Reshaping a minibinder against mannosylfructose-phosphate synthase

The surface considered here, on mannosylfructose-phosphate synthase from Pseudomonadota, is a patch of helices and loops where aromatic and aliphatic side chains lie among histidines, lysines and glutamates. The binder is a helical protein of 92 residues. Every structure and binding outcome below comes from computation, and none from measurement.

Target sequence: MAEAAFAIPGDLKATTGGYAYDRRVIELLPAFGVPVSVLSLPGSFPNPDANDLDETRRILETRHADSVLLVDGLAYGAFPDTILGKIPGRVIGLVHHPLFLETGLPHARKVELKASEERALQRANHIIVTSRATKRILTENMAIAPDKITIAEPGTDPAQRATGTGAPLQILAVGAVMPRKGYDVLVEALAPLDAIDWRLTIAGALDRHPRAVEAVQSAIAKHGLEDRVTLAGKVVPATLERFYDCADLFVSASLFEGYGMVLAEAMARGLPIVLAAGGAAADTAGEAAALHVEAGNVGQLTSALQRALTDKKLRDRLADAAWEAGRTLPTWHETARRIAAVILGLRP

Starting binder: DRFTREELEVILLEAKFFLSNVFSPGRARRLFRRFRDFMRDLRDNNRPGRFSRSEQRELRRQYLDGEIDIFELLYLVFGGDEDLRDFFRLVR

In silico complex, binder last:
Amino acid sequence: MAEAAFAIPGDLKATTGGYAYDRRVIELLPAFGVPVSVLSLPGSFPNPDANDLDETRRILETRHADSVLLVDGLAYGAFPDTILGKIPGRVIGLVHHPLFLETGLPHARKVELKASEERALQRANHIIVTSRATKRILTENMAIAPDKITIAEPGTDPAQRATGTGAPLQILAVGAVMPRKGYDVLVEALAPLDAIDWRLTIAGALDRHPRAVEAVQSAIAKHGLEDRVTLAGKVVPATLERFYDCADLFVSASLFEGYGMVLAEAMARGLPIVLAAGGAAADTAGEAAALHVEAGNVGQLTSALQRALTDKKLRDRLADAAWEAGRTLPTWHETARRIAAVILGLRP
Amino acid sequence: DRFTREELEVILLEAKFFLSNVFSPGRARRLFRRFRDFMRDLRDNNRPGRFSRSEQRELRRQYLDGEIDIFELLYLVFGGDEDLRDFFRLVR
Repeated sequence: MAEAAFAIPGDLKATTGGYAYDRRVIELLPAFGVPVSVLSLPGSFPNPDANDLDETRRILETRHADSVLLVDGLAYGAFPDTILGKIPGRVIGLVHHPLFLETGLPHARKVELKASEERALQRANHIIVTSRATKRILTENMAIAPDKITIAEPGTDPAQRATGTGAPLQILAVGAVMPRKGYDVLVEALAPLDAIDWRLTIAGALDRHPRAVEAVQSAIAKHGLEDRVTLAGKVVPATLERFYDCADLFVSASLFEGYGMVLAEAMARGLPIVLAAGGAAADTAGEAAALHVEAGNVGQLTSALQRALTDKKLRDRLADAAWEAGRTLPTWHETARRIAAVILGLRP
Repeated sequence: DRFTREELEVILLEAKFFLSNVFSPGRARRLFRRFRDFMRDLRDNNRPGRFSRSEQRELRRQYLDGEIDIFELLYLVFGGDEDLRDFFRLVR
């Protein structure tokens, strides 16, 4: 039996990186001999109420027990013992991000979720993580055996090289407006560069963190940048593709990032990059494709932006490097192959 | 009264994750060690720092209740460093 059941909380069509990953896995696994049935869990995870937990138990108990169960970690890490102990068959936890590190949770809840996630992951037959940083946290800080963990990093779709416009210079940033994205820092960094004919488009949901949106809007108003900065909101894929194609520069002012799926997408399109975050995001972009600055350092960001906006030879070198590096990024087929191998290895 | 072991563990993991995604690996490790040592001294230390016992209790209450967050704690530790002060003030 090679069939898998994939339990996912909330709206699978949502435009977050975790759901995008899940959708690609569902799409690609059948080609590797693993047909997938999707089990839709309540959207309240990781904060389910009693009714949500009852519904979750019913869903998991009615699946075919010979199927391998893959559970999105947003739900799995929040499963109480009453669910964990009753799951029939083989279970894989898919961890996009350690649940206790989710932003916007009260600290007491983070403490509870760390304990909950640790118990849940210890009970799993295997664990898939989407980054090396997550594997390190699980092994070093949650006592999970390394051989229980497989890394399946996100893939990157092949894309056509962006053409750009060149005048005005189009700067693109992508991602939901959240404090960690540093969009207010980005606006502050661009403000002194008024002699350069730039435009900034921020493409991403505006309904996830109202205070962060207010901070960006305040920075825009403070500097009179209403005609230069567009908060485009959540956009359909065709519109996002046009933003990538017309961009002359991609910017990530993030204070921190995981793998950096949007950075990989910018590289796949050969966009020159200015990047603030270190760690995994810096590894994704590499030294040649990006100007690196320290996160939150407005002065360094201004200097890097000024260089990238005024030096076309530098932009072209960064773009060529991004294009070349983008061609070597992991493919979604390789990601799906690794996940399929784990599932097939656990079949009864 | 004092941060529990479990509370401190989560605080340290938050800081470690944040610093490692902001700074170069070597700098992130040095800053994390400074933050860790400060928090351990706050929790366990018999040498009084700049906080009385009642101030420590209030800081813990504020953090657990969400009145302050991890960035306020980071600013508490690094706000005296001229090369880091503006960064941590900005993210606070």

Each variant is made from the best design so far, called the template, and compared with it. The first template is the starting binder, which cannot be placed reliably on the target.

Predicted affinity after E6M+F17L, both in helix 1, stands about level with that of the template. The binder's position remains uncertain, so contacts cannot explain the result, and neither replacement is kept.

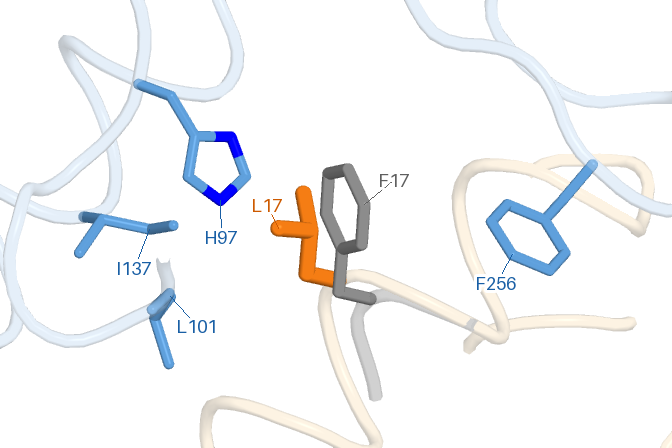
F17L is shown with the old side chain gray, the new one orange, and target His97, Leu101, Ile137 and Phe256 blue. In every panel, a dashed line is a polar contact in that particular model; the text counts only contacts that most of the models share.

The modelled interface after E14V is plausibly less stable. This replacement removes a negative charge from helix 1, but neither design docks convincingly enough to show a cause. Glu14 stays.

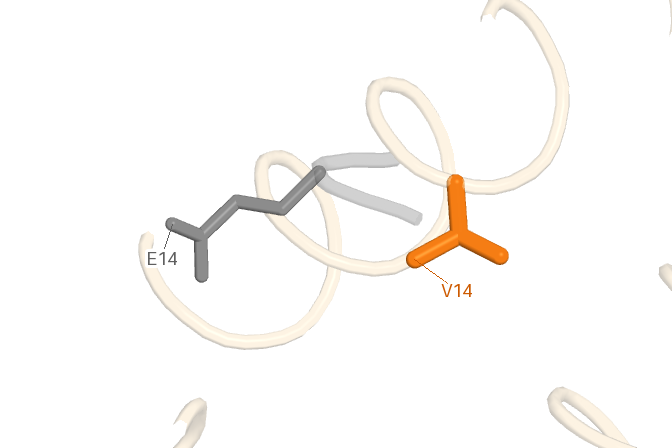
E14V is shown with the old binder laid onto the new pose and no target residue near enough to draw.

With I11L, predicted binding comes out far stronger than for the template. The binder now takes a definite position, in which Leu11 of helix 1 just grazes target His107. So slight a contact hardly explains the gain; leucine, which favors helices more than beta-branched isoleucine does, may help the helix settle. This variant becomes the template.

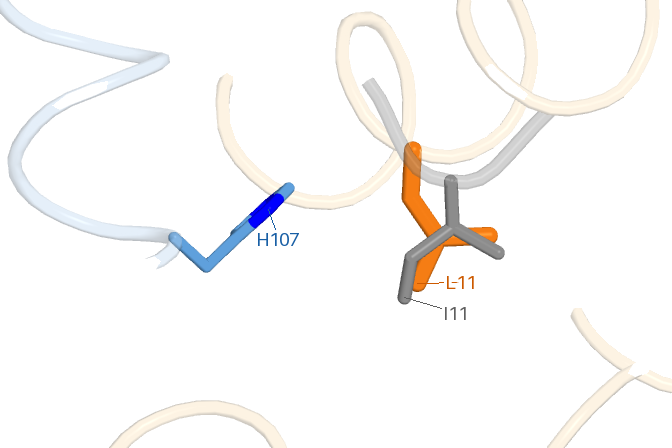
I11L is shown beside target His107.

It seems from the prediction that L13I+N21Q, placed in helix 1 of the template, is favorable to binding. Ile13 rests against target Phe100, Lys114 and Asn141, as leucine did. Asn21 only brushed the target loops around Glu257 and Gly279, whereas the longer Gln21 lies against Glu257 and hydrogen-bonds to its backbone. That bond is a likely contributor, although the two replacements are not tested separately. Both are carried forward.

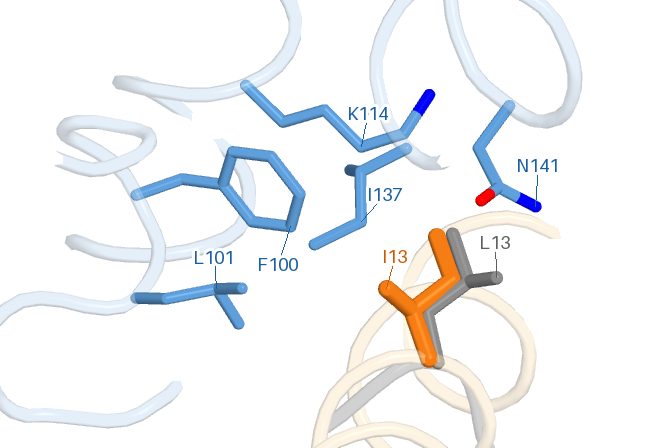
L13I is shown with target Phe100, Leu101, Lys114, Ile137 and Asn141.

In terms of predicted binding, F17V leaves the binder roughly on par with the template. Phe17 in helix 1 meets target His97, Leu101 and Ile137, while valine reaches only Ile137. The ring's extra contacts apparently add little, but valine brings no gain, and Phe17 remains.

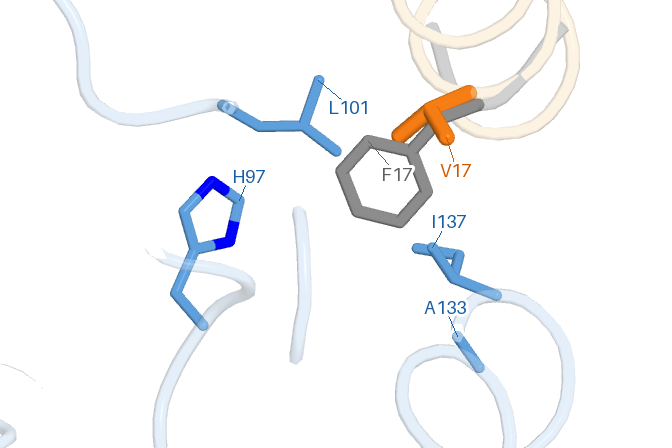
F17V is shown with target His97, Leu101, Ala133 and Ile137.

In the Y63L variant, the binder's computed hold on the target is much stronger. Tyr63 in helix 3 lay against target His107 and hydrogen-bonded to it. Leu63 keeps the packing, and its hydrogen bond runs from backbone to backbone. Binder Leu11 now also presses on His107, and binder Leu64 gains packing and a backbone hydrogen bond with target Ala108, although binder Val10 loses contact with target Lys110. The smaller side chain probably lets helix 3 seat more closely. This variant becomes the template.

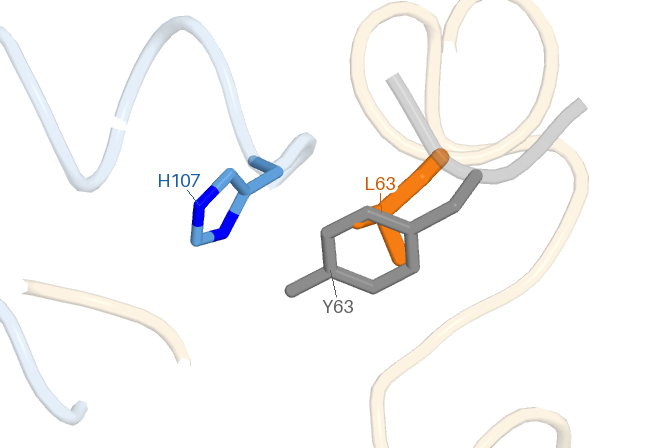
Y63L is shown beside target His107.

Predicted affinity after Q21W stands below that of the template. Tryptophan spreads over target His97, Phe256, Glu257 and Gly258, and its backbone bonds to that of Gly278, but the hydrogen bond to the Glu257 backbone disappears. A well-placed amide appears to suit this loop better than a broad ring, and Gln21 is retained.

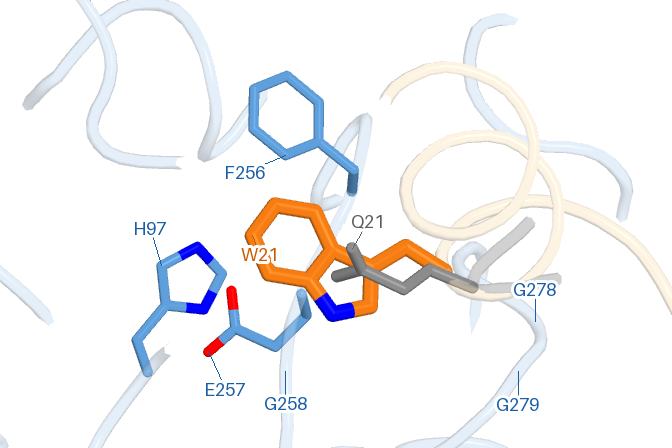
Q21W is shown with target His97, Phe256, Glu257, Gly258, Gly278 and Gly279.

The modelled interface after E9Y is plausibly as stable as before. Glu9 in helix 1 forms a salt bridge with target Lys114. Tyrosine instead lies along that lysine and hydrogen-bonds to target Asn141, while binder Val10 regains target Lys110. The gains seem to offset the loss, and the template is unchanged.

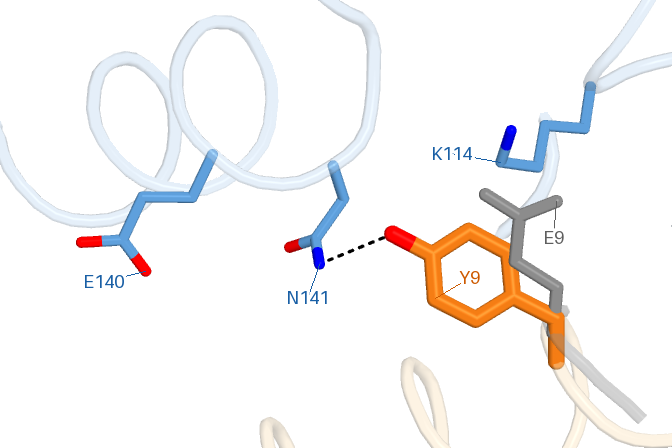
E9Y is shown with target Lys114, Glu140 and Asn141.

With E9L, computed binding comes out about equal to that of the template. Leucine gives up the salt bridge and scarcely reaches target Lys114. Since little replaces the ion pair here, it probably contributes little, as is common where water competes for the charges. Glu9 is kept.

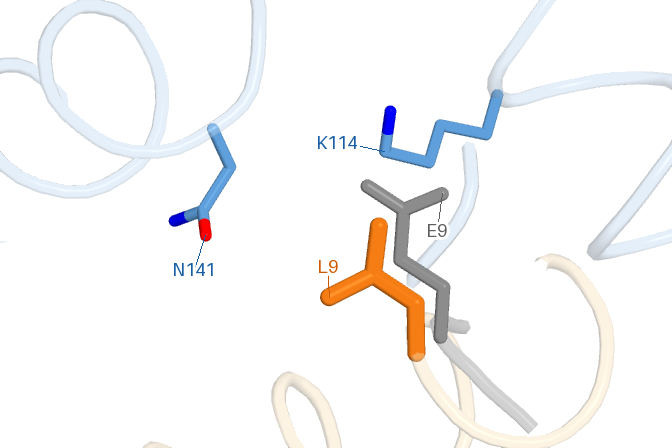
E9L is shown with target Lys114 and Asn141.

It seems that L64H, placed in helix 3 of the template, is unfavorable to predicted binding. Leu64 touches both His107 and Ala108 of the target. Histidine preserves the packing and backbone bond with Ala108, but neither it nor binder Leu63 lies against His107. A polar ring may fit this spot less well, and the replacement is dropped.

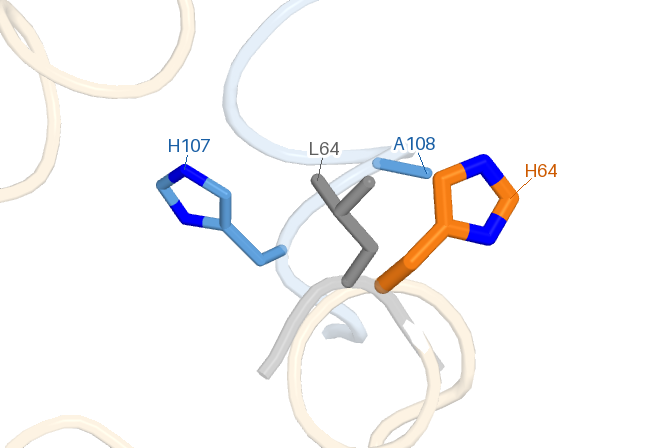
L64H is shown with target His107 and Ala108.

In terms of modelled binding, L64A presumably makes the binder inferior to the template. The backbone bond to target Ala108 survives, but position 64 loses its packing, and binder Leu63 again loses its packing against target His107. Together, the two variants suggest that the backbone bond is not enough and that leucine also helps position its neighbor. Leu64 stays.

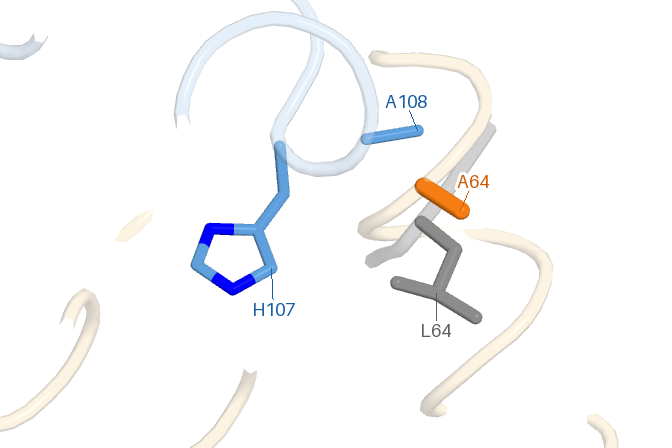
L64A is shown with target His107 and Ala108.

In the V10H variant, the binder's predicted hold on the target is far weaker. Val10 of helix 1 nestles among target Phe100, His107, Val111 and Lys114. Histidine keeps these neighbors and adds hydrogen bonds to the target backbone at Phe100 and Lys110, while binder Glu9 loses its salt bridge. E9L lost that bridge at no evident cost, so a likelier cause is the larger, polar ring in a snug, largely nonpolar site. Val10 is retained.

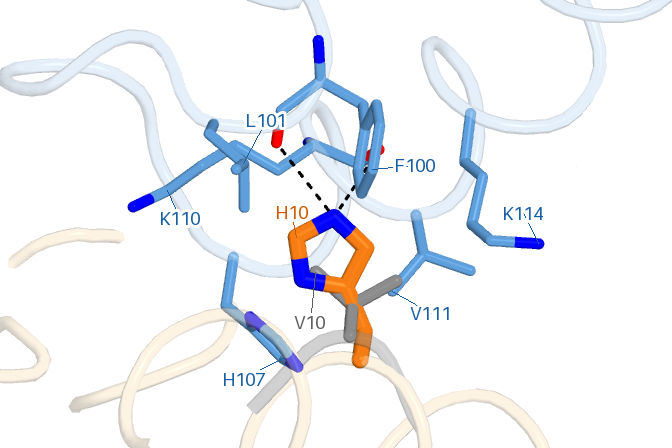
V10H is shown with target Phe100, Leu101, His107, Lys110, Val111 and Lys114.

Expected affinity after E14D+G66F stands below that of the template. Asp14 keeps glutamate's contact with target Leu101 and its salt bridge to Lys110, but no longer lies along the lysine. In a binder loop, Gly66 only skimmed target Pro106, whereas Phe66 covers Gly104, Leu105 and Pro106. Meanwhile, binder Leu64 loses its backbone bond to target Ala108. Either the shorter acid or the loss of a flexible glycine could be responsible, and neither replacement is kept.

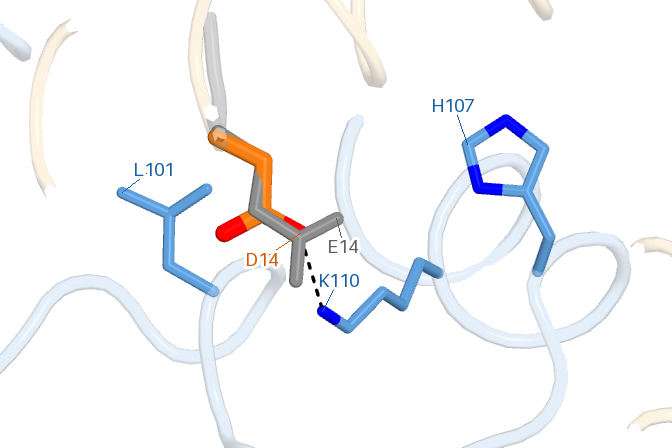
E14D is shown with target Leu101, His107 and Lys110.

The computed interface after L90R is plausibly about as stable as before. Leu90 in helix 5 rests on target Leu255, while arginine instead meets target Val185 and forms a salt bridge with Asp184. One set of contacts seems to substitute for the other, and Leu90 remains.

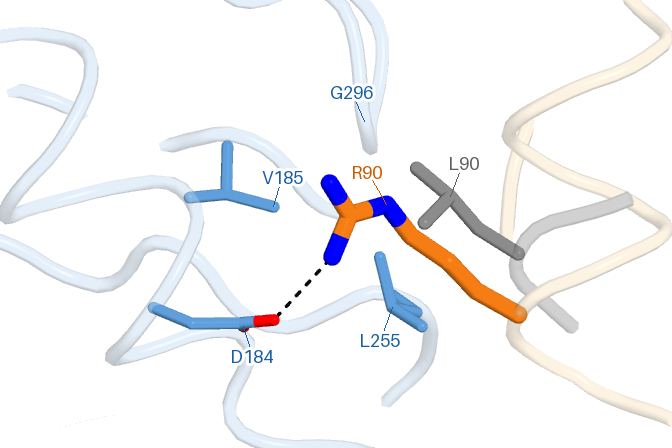
L90R is shown with target Asp184, Val185, Leu255 and Gly296.

The best design overall carries I11L+L13I+N21Q+Y63L. It has a confidently modelled interface and is predicted to bind far better than the starting binder.

Final binder: DRFTREELEVLLIEAKFFLSQVFSPGRARRLFRRFRDFMRDLRDNNRPGRFSRSEQRELRRQLLDGEIDIFELLYLVFGGDEDLRDFFRLVR

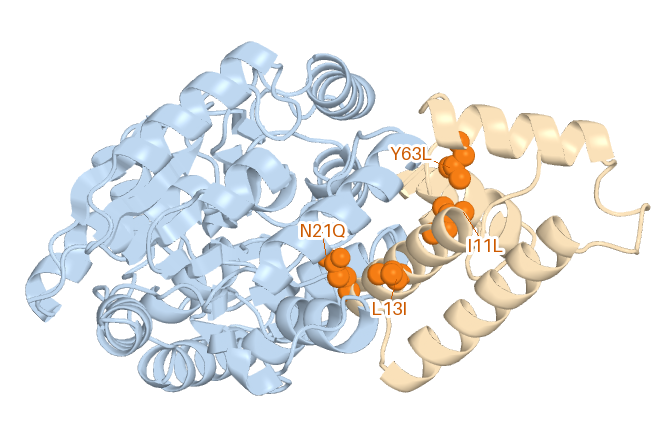
The final complex is shown with the target pale blue, the binder pale orange and the side chains that differ from the start as orange spheres.

The predictions favor a binder whose helix 1 lays nonpolar side chains across target Phe100 and Leu101, with a compact valine at position 10 and isoleucine at 13. Along the same helix they favor leucine at 11, glutamate at 14 beside target Lys110, and glutamine at 21 to reach the backbone of target Glu257. Helix 3 fares best with leucines at 63 and 64, which combine packing with backbone hydrogen bonds at target His107 and Ala108. Binder Phe18, Val22, Phe87 and Val91 cover target Leu255 and Phe256, although their importance is untested.

Binder positions 9, 17 and 90 tolerate the alternatives tried. The predictions disfavor histidine at 10 most strongly, and also tyrosine at 63, tryptophan at 21, histidine or alanine at 64, valine at 14, and aspartate at 14 combined with phenylalanine at 66. On this surface, a side chain that fits appears to count for more than a larger one that adds contacts.